# Nanobody edits against UPF0235 protein BWY60_00934

The target is UPF0235 protein BWY60_00934 from unclassified Actinomycetota.

Target sequence: MEVEKIKLSIRPGAAENSVEGFFGDRIKIRIKARPEKGKANKELIAFISEKTGIPKKDIEIISGKTSNLKEIRVIKNSSASICSMLIACCNVVPDGLVPDKSLKR

Starting nanobody, numbered sequentially along its chain: QVQLVESGGGLAQAGGSLRLSCAASGRTSGIIAMAWFRQPPGKEREFVAAGDWSDGGTYYADSVKGRFTISRDNAKNTVYLQMNSLKPEDTAVYYCAAAKYDDVDPNLVTFYWGQGTQVTVSS

A model of the two together, with the target as the first chain:
């Protein structure tokens, strides 16, 4: 079991979840949940779990629970970095989340 | 501190090729991934390709798969982007990025960016 911590910049209220790239030392993520406390955090954990295959219980927001600037801790059993998996999600539309073919890459 | 320097940009004809380089210097131990992003005129920065140093995995945006290849030179902490079959839509400023474990907190991933190199593809 290895631990990886990643800094994120979160924009809630988006039309869909996506990894948008970087903001400084943070991975920039759009989250479709409203910005109300708890809803965006729950959706963020679910999104990361979906993209990385890491169970939700192994993903924890350890800083910034009430802020758009967050830090997460991930417990993993793979040598691949979670950071690389999230970076690779840029310009990729998640399975089952694209009902409209007009979305661009 | 890590410094990233891109090179190899320039002007190409549609259907042509360019090879970009990104050299990492400074405190390069702990780099776990390097990536290319691009910013087309009037658009937001978008992902192009990434290499994972931990398992050798490579990743590509759908728009460049089969045309672009990311590779690295382990001895030099240098990543390359071979761009073949160039299209006018590939015109952008190309940025190199590196993900690195922090020197103080070795579980924390931090990111570094280069200054960018212009690629222009004429029709």
């Amino acid at each position: 079991m290895e631990v990886e911590k990643i800094k994120l910049s979160i924009r809630p209220g988006a039309a869909e979840n996506s990894v948008e790239g970087f903001f400084g030392d943070r991975i920039k993520i759009r989250i479709k949940a409203r910005p109300e406390k708890g809803k965006a955090n729950k959706e963020l954990i679910a999104f990361i779990s979906e993209k990385t295959g890491i169970p939700k219980k192994d993903i924890e927001i350890i800083s910034g629970k009430t802020s758009n600037l967050k830090e997460i801790r991930v417990i993993k059993n793979s040598s691949a970095s979670i950071c690389s998996m999230l970076i690779a999600c840029c310009n990729v539309v998640p399975d089952g989340l694209v009902p409209d073919k007009s979305l661009k890459r | 501190q890590v410094q990233l320097v891109e090179s190899g940009g320039g002007l190409a004809q549609a259907g042509g090729s360019l090879r970009l380089s990104c050299a990492a210097s400074g405190r390069t131990s702990g780099i776990i991934a390097m990536a290319w992003f691009r910013q087309p005129p009037g658009k937001e920065r978008e992902f192009v390709a990434a290499g994972d140093w931990s398992d050798g995995g490579t990743y590509y945006a759908d728009s460049v798969k089969g045309r672009f290849t990311i590779s690295r030179d382990n001895a030099k902490n240098t990543v390359y982007l071979q761009m073949n079959s160039l299209k006018p839509e590939d015109t952008a400023v190309y940025y190199c990025a590196a993900a690195k474990y922090d020197d103080v907190d070795p579980n924390l991933v931090t990111f570094y960016w280069g200054q960018g190199t212009q690629v222009t593809v004429s029709s």

All structures and binding outcomes here are computer predictions, not measurements.

## CDR2 and the CDR3 strand

Step 1 puts glutamate in place of the binder's Asp52, which hydrogen-bonds to target Ser84, and tyrosine in place of Leu108, which lies against target Lys5 and Lys7. Predicted affinity decreases sharply, and no reliable complex emerges. Either larger side chain could crowd its site.

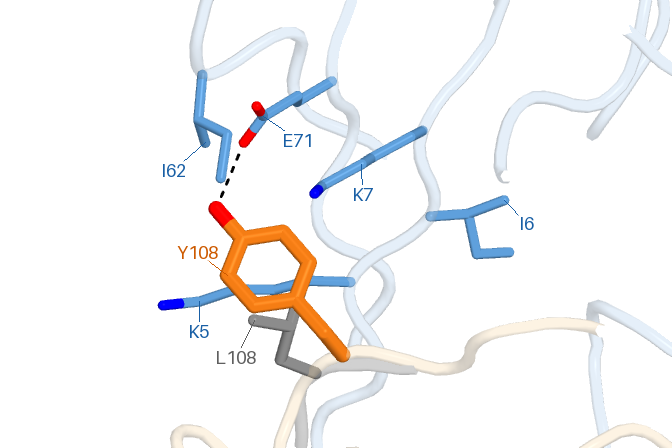
Tyrosine in place of Leu108 near target Lys5 and Lys7, with the old side chain gray, the new one orange and target residues blue. In every panel, a dashed line is a polar contact in that particular model; the description keeps to bonds found in a majority of the models.

Step 2 introduces aspartate in place of Asn107 and glycine in place of Val109. Both original residues form backbone hydrogen bonds with target Lys5; Asn107 also contacts target Val3, and Val109 target Glu4 and Cys83. The predicted effect is strongly negative, leaving the binder's position uncertain. Glycine may loosen this strand-like pairing, though aspartate could also contribute.

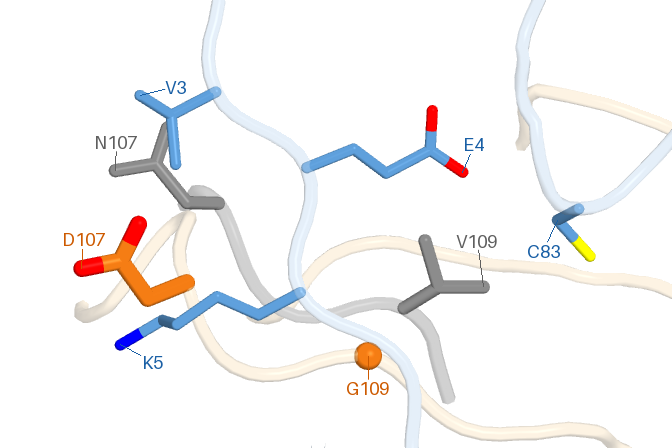
Aspartate in place of Asn107 and glycine in place of Val109, overlaid on the parent's pose by target Val3, Glu4, Lys5 and Cys83.

Step 3 tries serine in place of Asn107, beside target Val3 and Lys5. The edit is predicted to be harmless but brings no gain, so the parent stands. Serine rests less on Lys5 yet keeps the backbone bond and the Val3 contact, suggesting that the asparagine amide is dispensable.

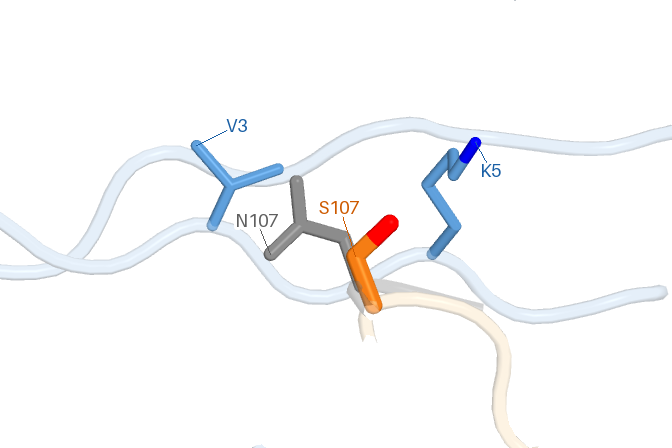
Serine in place of Asn107, beside target Val3 and Lys5.

## Around the target's Cys83–Ala88 helix

Step 4 combines tyrosine in place of Ile32, which grazes target Ser81, Cys83 and Ser84, with phenylalanine in place of Ser54, which skims target Ser79, Ala80 and Ser81. The modelled interface deteriorates severely, with no dependable docking. There may be too little room here for one or both rings.

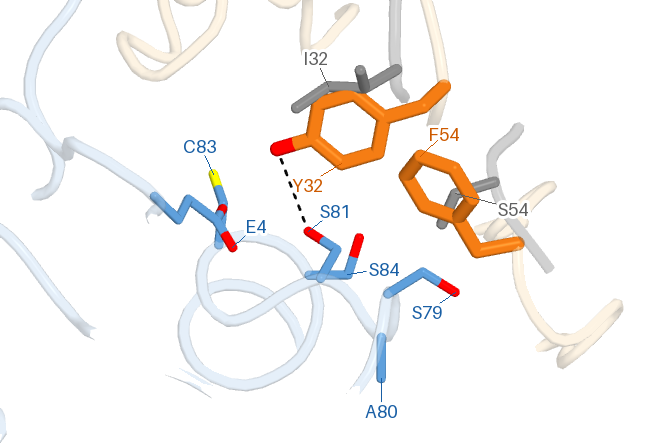
Tyrosine in place of Ile32 and phenylalanine in place of Ser54, near target Ser79, Ser81, Cys83 and Ser84.

Step 5 tests asparagine in place of Asp52, the hydrogen-bond partner of target Ser84. Predicted affinity decreases steeply, and the model cannot place the binder with confidence. Since the two side chains are almost the same size, the carboxylate probably matters, being a stronger acceptor for serine hydroxyls than an amide.

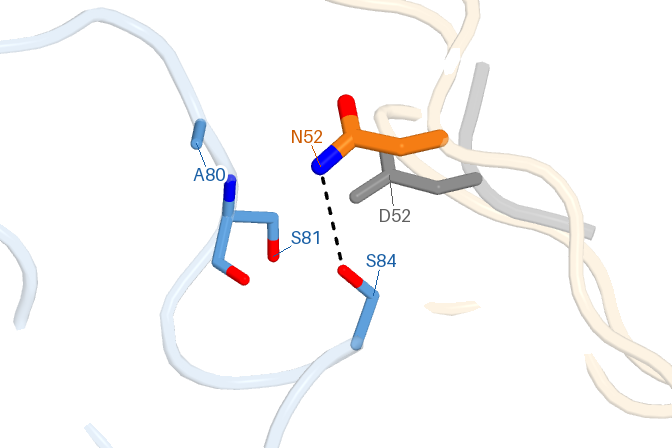
Asparagine in place of Asp52, by target Ala80, Ser81 and Ser84.

Step 6 puts threonine in place of Tyr101, a CDR3 residue in faint contact with target Glu4 and Lys76. The modelled interface improves, and this variant becomes the parent. Thr101 makes no lasting target contact, but the binder shifts: Phe111 reaches target Ile87, while Phe37 leaves target Gly21 and Leu108 leaves target Lys7. Removing the ring may let the binder settle better against the helix.

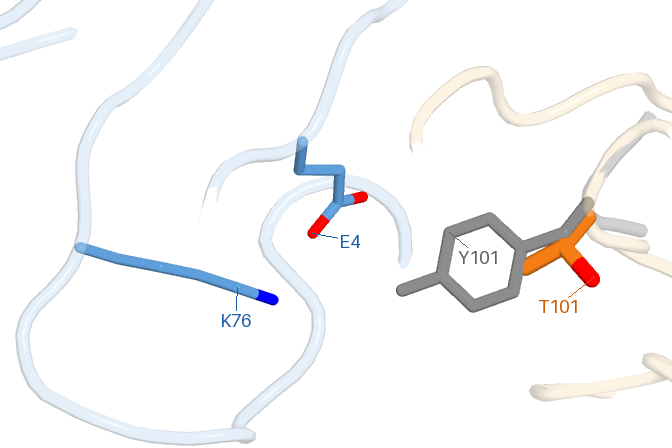
Threonine in place of Tyr101, with target Glu4 and Lys76.

Step 7 introduces asparagine in place of Tyr59, which rests on target Ala88. This is predicted to be very harmful, and no credible binding mode remains. A short polar side chain probably cannot cover the helix as the ring does.

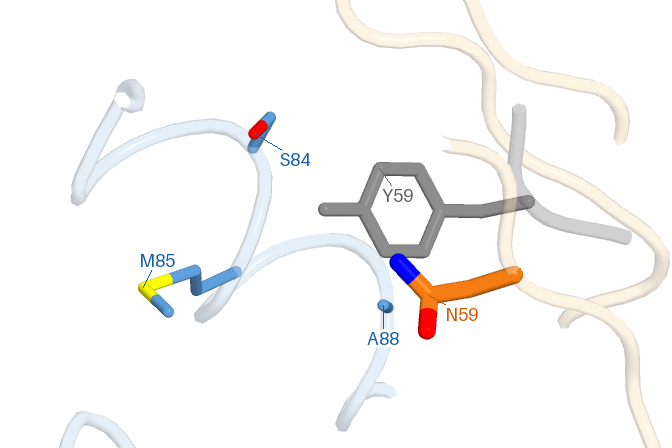
Asparagine in place of Tyr59, facing target Ser84, Met85 and Ala88.

Step 8 tries isoleucine in place of the same Tyr59, over target Ala88. The predicted effect is heavily negative, again without a trustworthy complex. Hydrophobicity alone seems insufficient, so tyrosine's reach, flat face or hydroxyl may be needed.

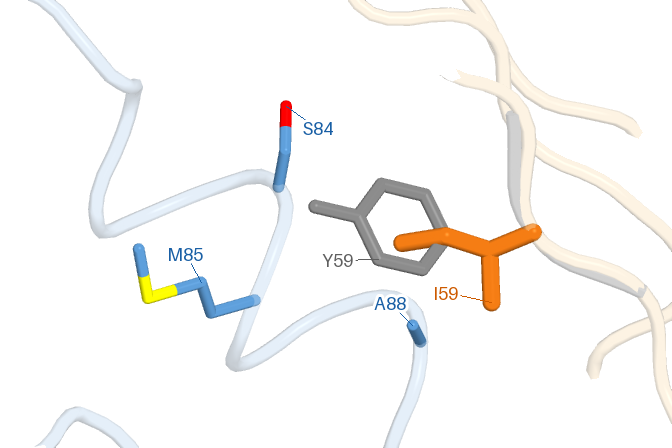
Isoleucine in place of Tyr59, overlaid on the parent's pose near target Ser84, Met85 and Ala88.

Step 9 pairs arginine in place of Ile32, now against target Cys83, with glycine in place of Asp52, which contacts target Ser84 and hydrogen-bonds to the target's Ser81 backbone. Predicted affinity decreases greatly. Both new residues only brush the target, and the hydrogen bond disappears. Elsewhere, Ala99 meets target Cys83, Leu108 regains target Lys7, and Asp105 nears the like-charged target Glu71. Losing the carboxylate is a plausible cause, consistent with step 5, but arginine may add to the cost.

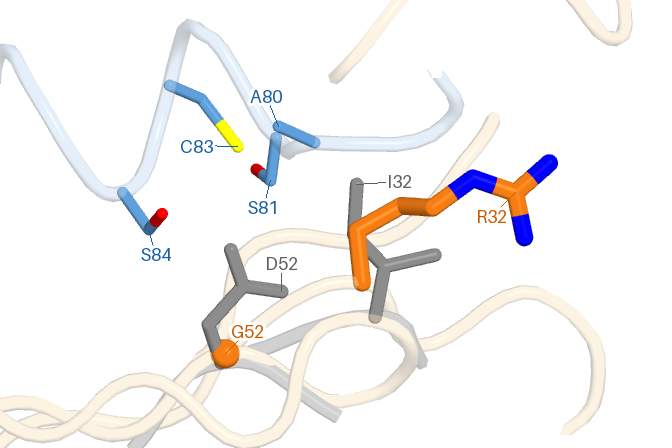
Arginine in place of Ile32 and glycine in place of Asp52, by target Ser81, Cys83 and Ser84.

## CDR3 along the target's Lys5 and Phe22

Step 10 puts asparagine in place of Asp105, which forms a salt bridge with target Lys5, and isoleucine in place of Phe111, which nestles among target Phe22, Asp25, Ile27, Cys83 and Ile87. The modelled interface deteriorates drastically, and the binder's placement becomes unreliable. Losing either the charge pair or the ring's fit in this mostly hydrophobic patch could be responsible.

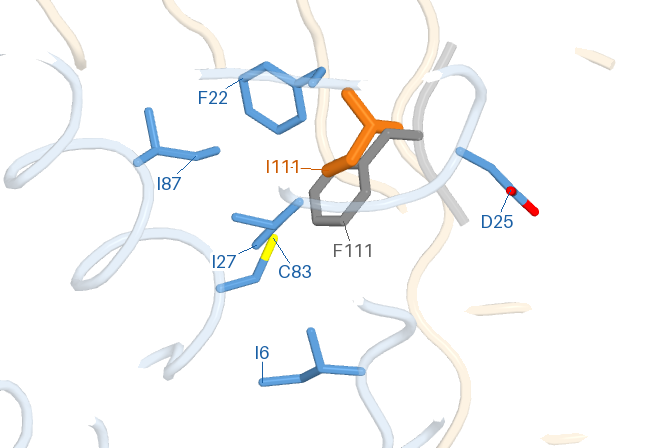
Isoleucine in place of Phe111, among target Phe22, Ile27, Cys83 and Ile87.

Step 11 tests tyrosine in place of Asn107, which contacts target Val3 and pairs with the target's Lys5 backbone. Predicted affinity increases, and the edit joins Thr101 in the parent. Tyr107 keeps the same partners, while Leu108 recovers target Lys7 and Asp105 approaches target Glu71. The ring may cover Val3 and the hydrocarbon part of Lys5 more fully, though the contacts alone do not establish this.

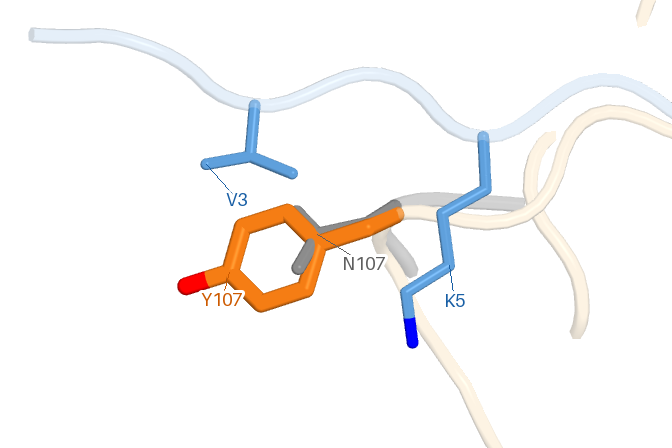
Tyrosine in place of Asn107, against target Val3 and Lys5.

Step 12 combines glutamine in place of Ala99, at the edge of target Cys83, with phenylalanine in place of Tyr107, on target Val3 and Lys5. Together they are predicted to be highly harmful, yielding no convincing complex. Glutamine may crowd the helix, but a cost from the lost hydroxyl cannot be excluded.

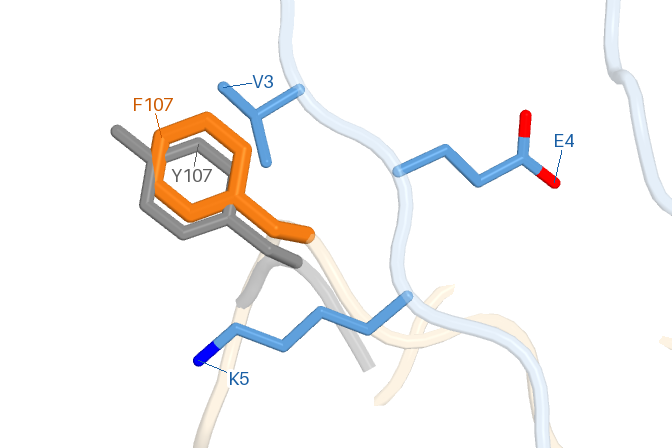
Phenylalanine in place of Tyr107, near target Val3, Glu4 and Lys5.

Step 13 returns tyrosine in place of Thr101, which has no persistent target partner, and adds leucine in place of Phe111, which contacts target Phe22, Ile27, Cys83 and Ile87. The predicted effect is markedly negative. Tyr101 grazes target Lys76, and Leu111 reaches only target Phe22 and Asp25. The binder shifts, with Phe37 losing target Ile87 and Cys90 and Phe47 losing target Ala88. New hydrogen bonds, from Asp52 to target Ser84 and Trp113 to the target's Gly24 backbone, apparently cannot offset the weaker helix packing. Either edit may drive the shift.

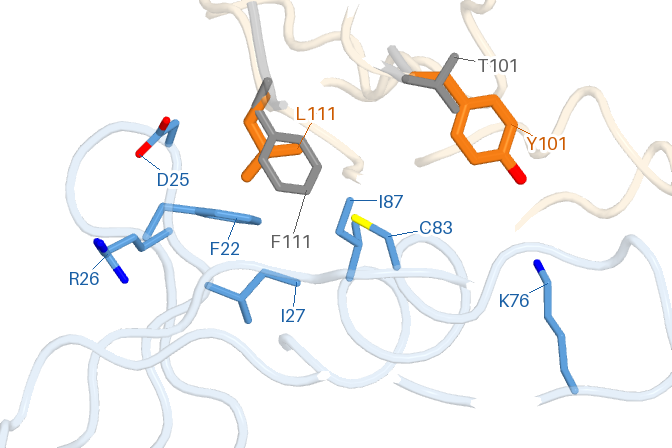
Tyrosine in place of Thr101 and leucine in place of Phe111, with target Phe22, Asp25, Lys76 and Ile87.

## CDR1 and the contacts surrounding Cys83

Step 14 introduces serine in place of Gly30, which makes no sustained contact with the target. Predicted affinity is essentially unchanged, and the parent keeps glycine. Serine also stays clear of the target, which probably explains the indifference.

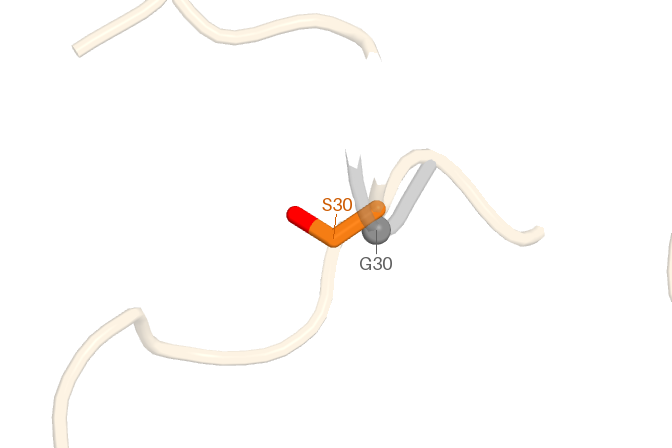
Serine in place of Gly30, with no target residue close enough to draw.

Step 15 puts aspartate in place of Tyr107, on target Val3 and Lys5, and phenylalanine in place of Val109, against target Glu4 and Cys83. The modelled interface deteriorates badly, with no well-defined arrangement. A ring at 109 could disrupt the backbone pairing with Lys5. However, aspartate at 107 also features in step 2, so it may be unfavorable itself.

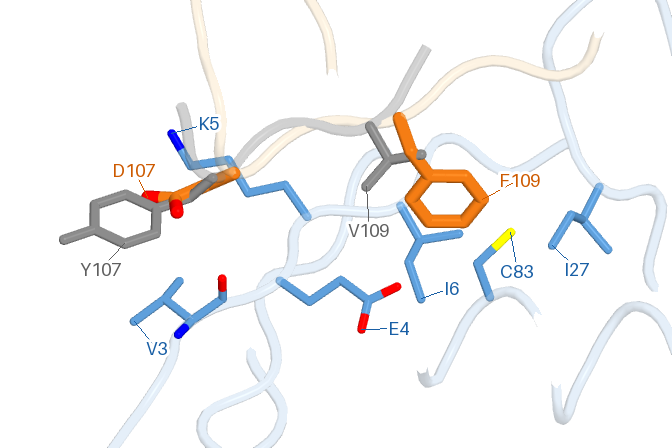
Aspartate in place of Tyr107 and phenylalanine in place of Val109, near target Val3, Glu4, Lys5 and Cys83.

Step 16 pairs phenylalanine in place of Asp52, which hydrogen-bonds to target Ser81 and contacts target Ser84, with glycine in place of Val109, beside target Glu4, Lys5 and Cys83. Predicted affinity decreases substantially, and the docking is unresolved. One edit removes a polar anchor and the other strips a side chain from the paired strand, so both could contribute.

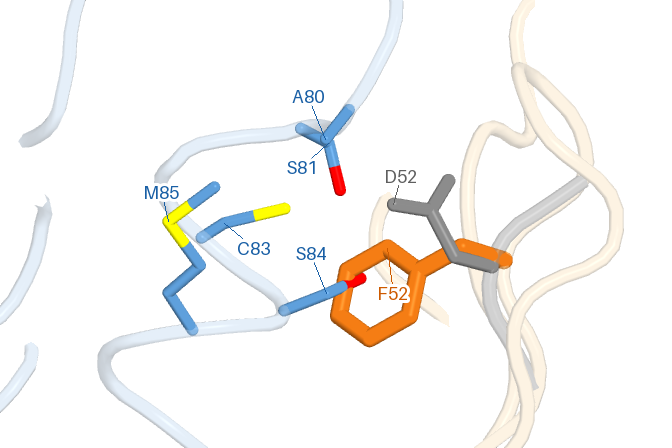
Phenylalanine in place of Asp52, overlaid on the parent's pose by target Ala80, Ser81 and Ser84.

Step 17 combines leucine in place of Ile32, against target Cys83, with glycine in place of Ser54, which lightly meets target Ser79 and Ser81. The predicted effect is positive, and both edits are kept. Leu32 retains Cys83, Gly54 just reaches Ser79, and Asp52 gains contact with target Ala80 and a hydrogen bond to target Ser84. The pair may help the aspartate seat more closely, although neither edit is tested alone.

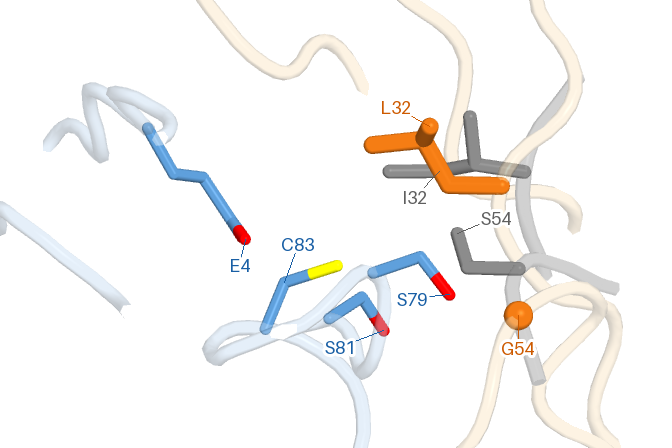
Leucine in place of Ile32 and glycine in place of Ser54, near target Ser79, Ser81 and Cys83.

## The interface as a whole

The best design carries Leu32, Gly54, Thr101 and Tyr107. Its modelled interface is confident and greatly improved over the start.

Final sequence: QVQLVESGGGLAQAGGSLRLSCAASGRTSGILAMAWFRQPPGKEREFVAAGDWGDGGTYYADSVKGRFTISRDNAKNTVYLQMNSLKPEDTAVYYCAAAKTDDVDPYLVTFYWGQGTQVTVSS

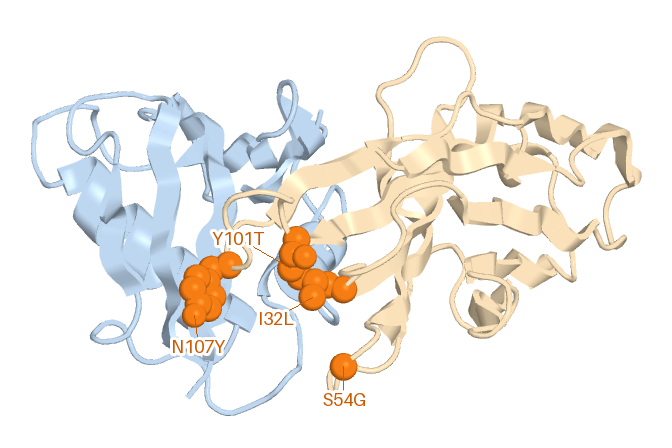
The final complex, with the target pale blue, the binder pale orange and side chains that differ from the start as orange spheres.

Along the target's helix, the predictions favor a carboxylate at binder position 52 for target Ser81 and Ser84, and tyrosine at 59 over target Ala88. Even asparagine at 52, or isoleucine at 59, is strongly disfavored. The binder's framework residues Phe37, Phe47 and Trp113 cover the hydrophobic surface spanning target Phe22, Ile87 and Cys90.

In CDR3, they favor backbone pairing of positions 107 and 109 with target Lys5, with tyrosine preferred at 107 and threonine over tyrosine at 101. Asp105 for the Lys5 salt bridge, Leu108, a compact Val109 and an aromatic Phe111 in the patch around target Ile27 also appear worth keeping, though they are altered only in paired edits. With the same caveat, the predictions favor an aliphatic side chain at 32 against target Cys83 and little or no side chain at 54, and argue against added bulk at 32, 54, 99 or 109.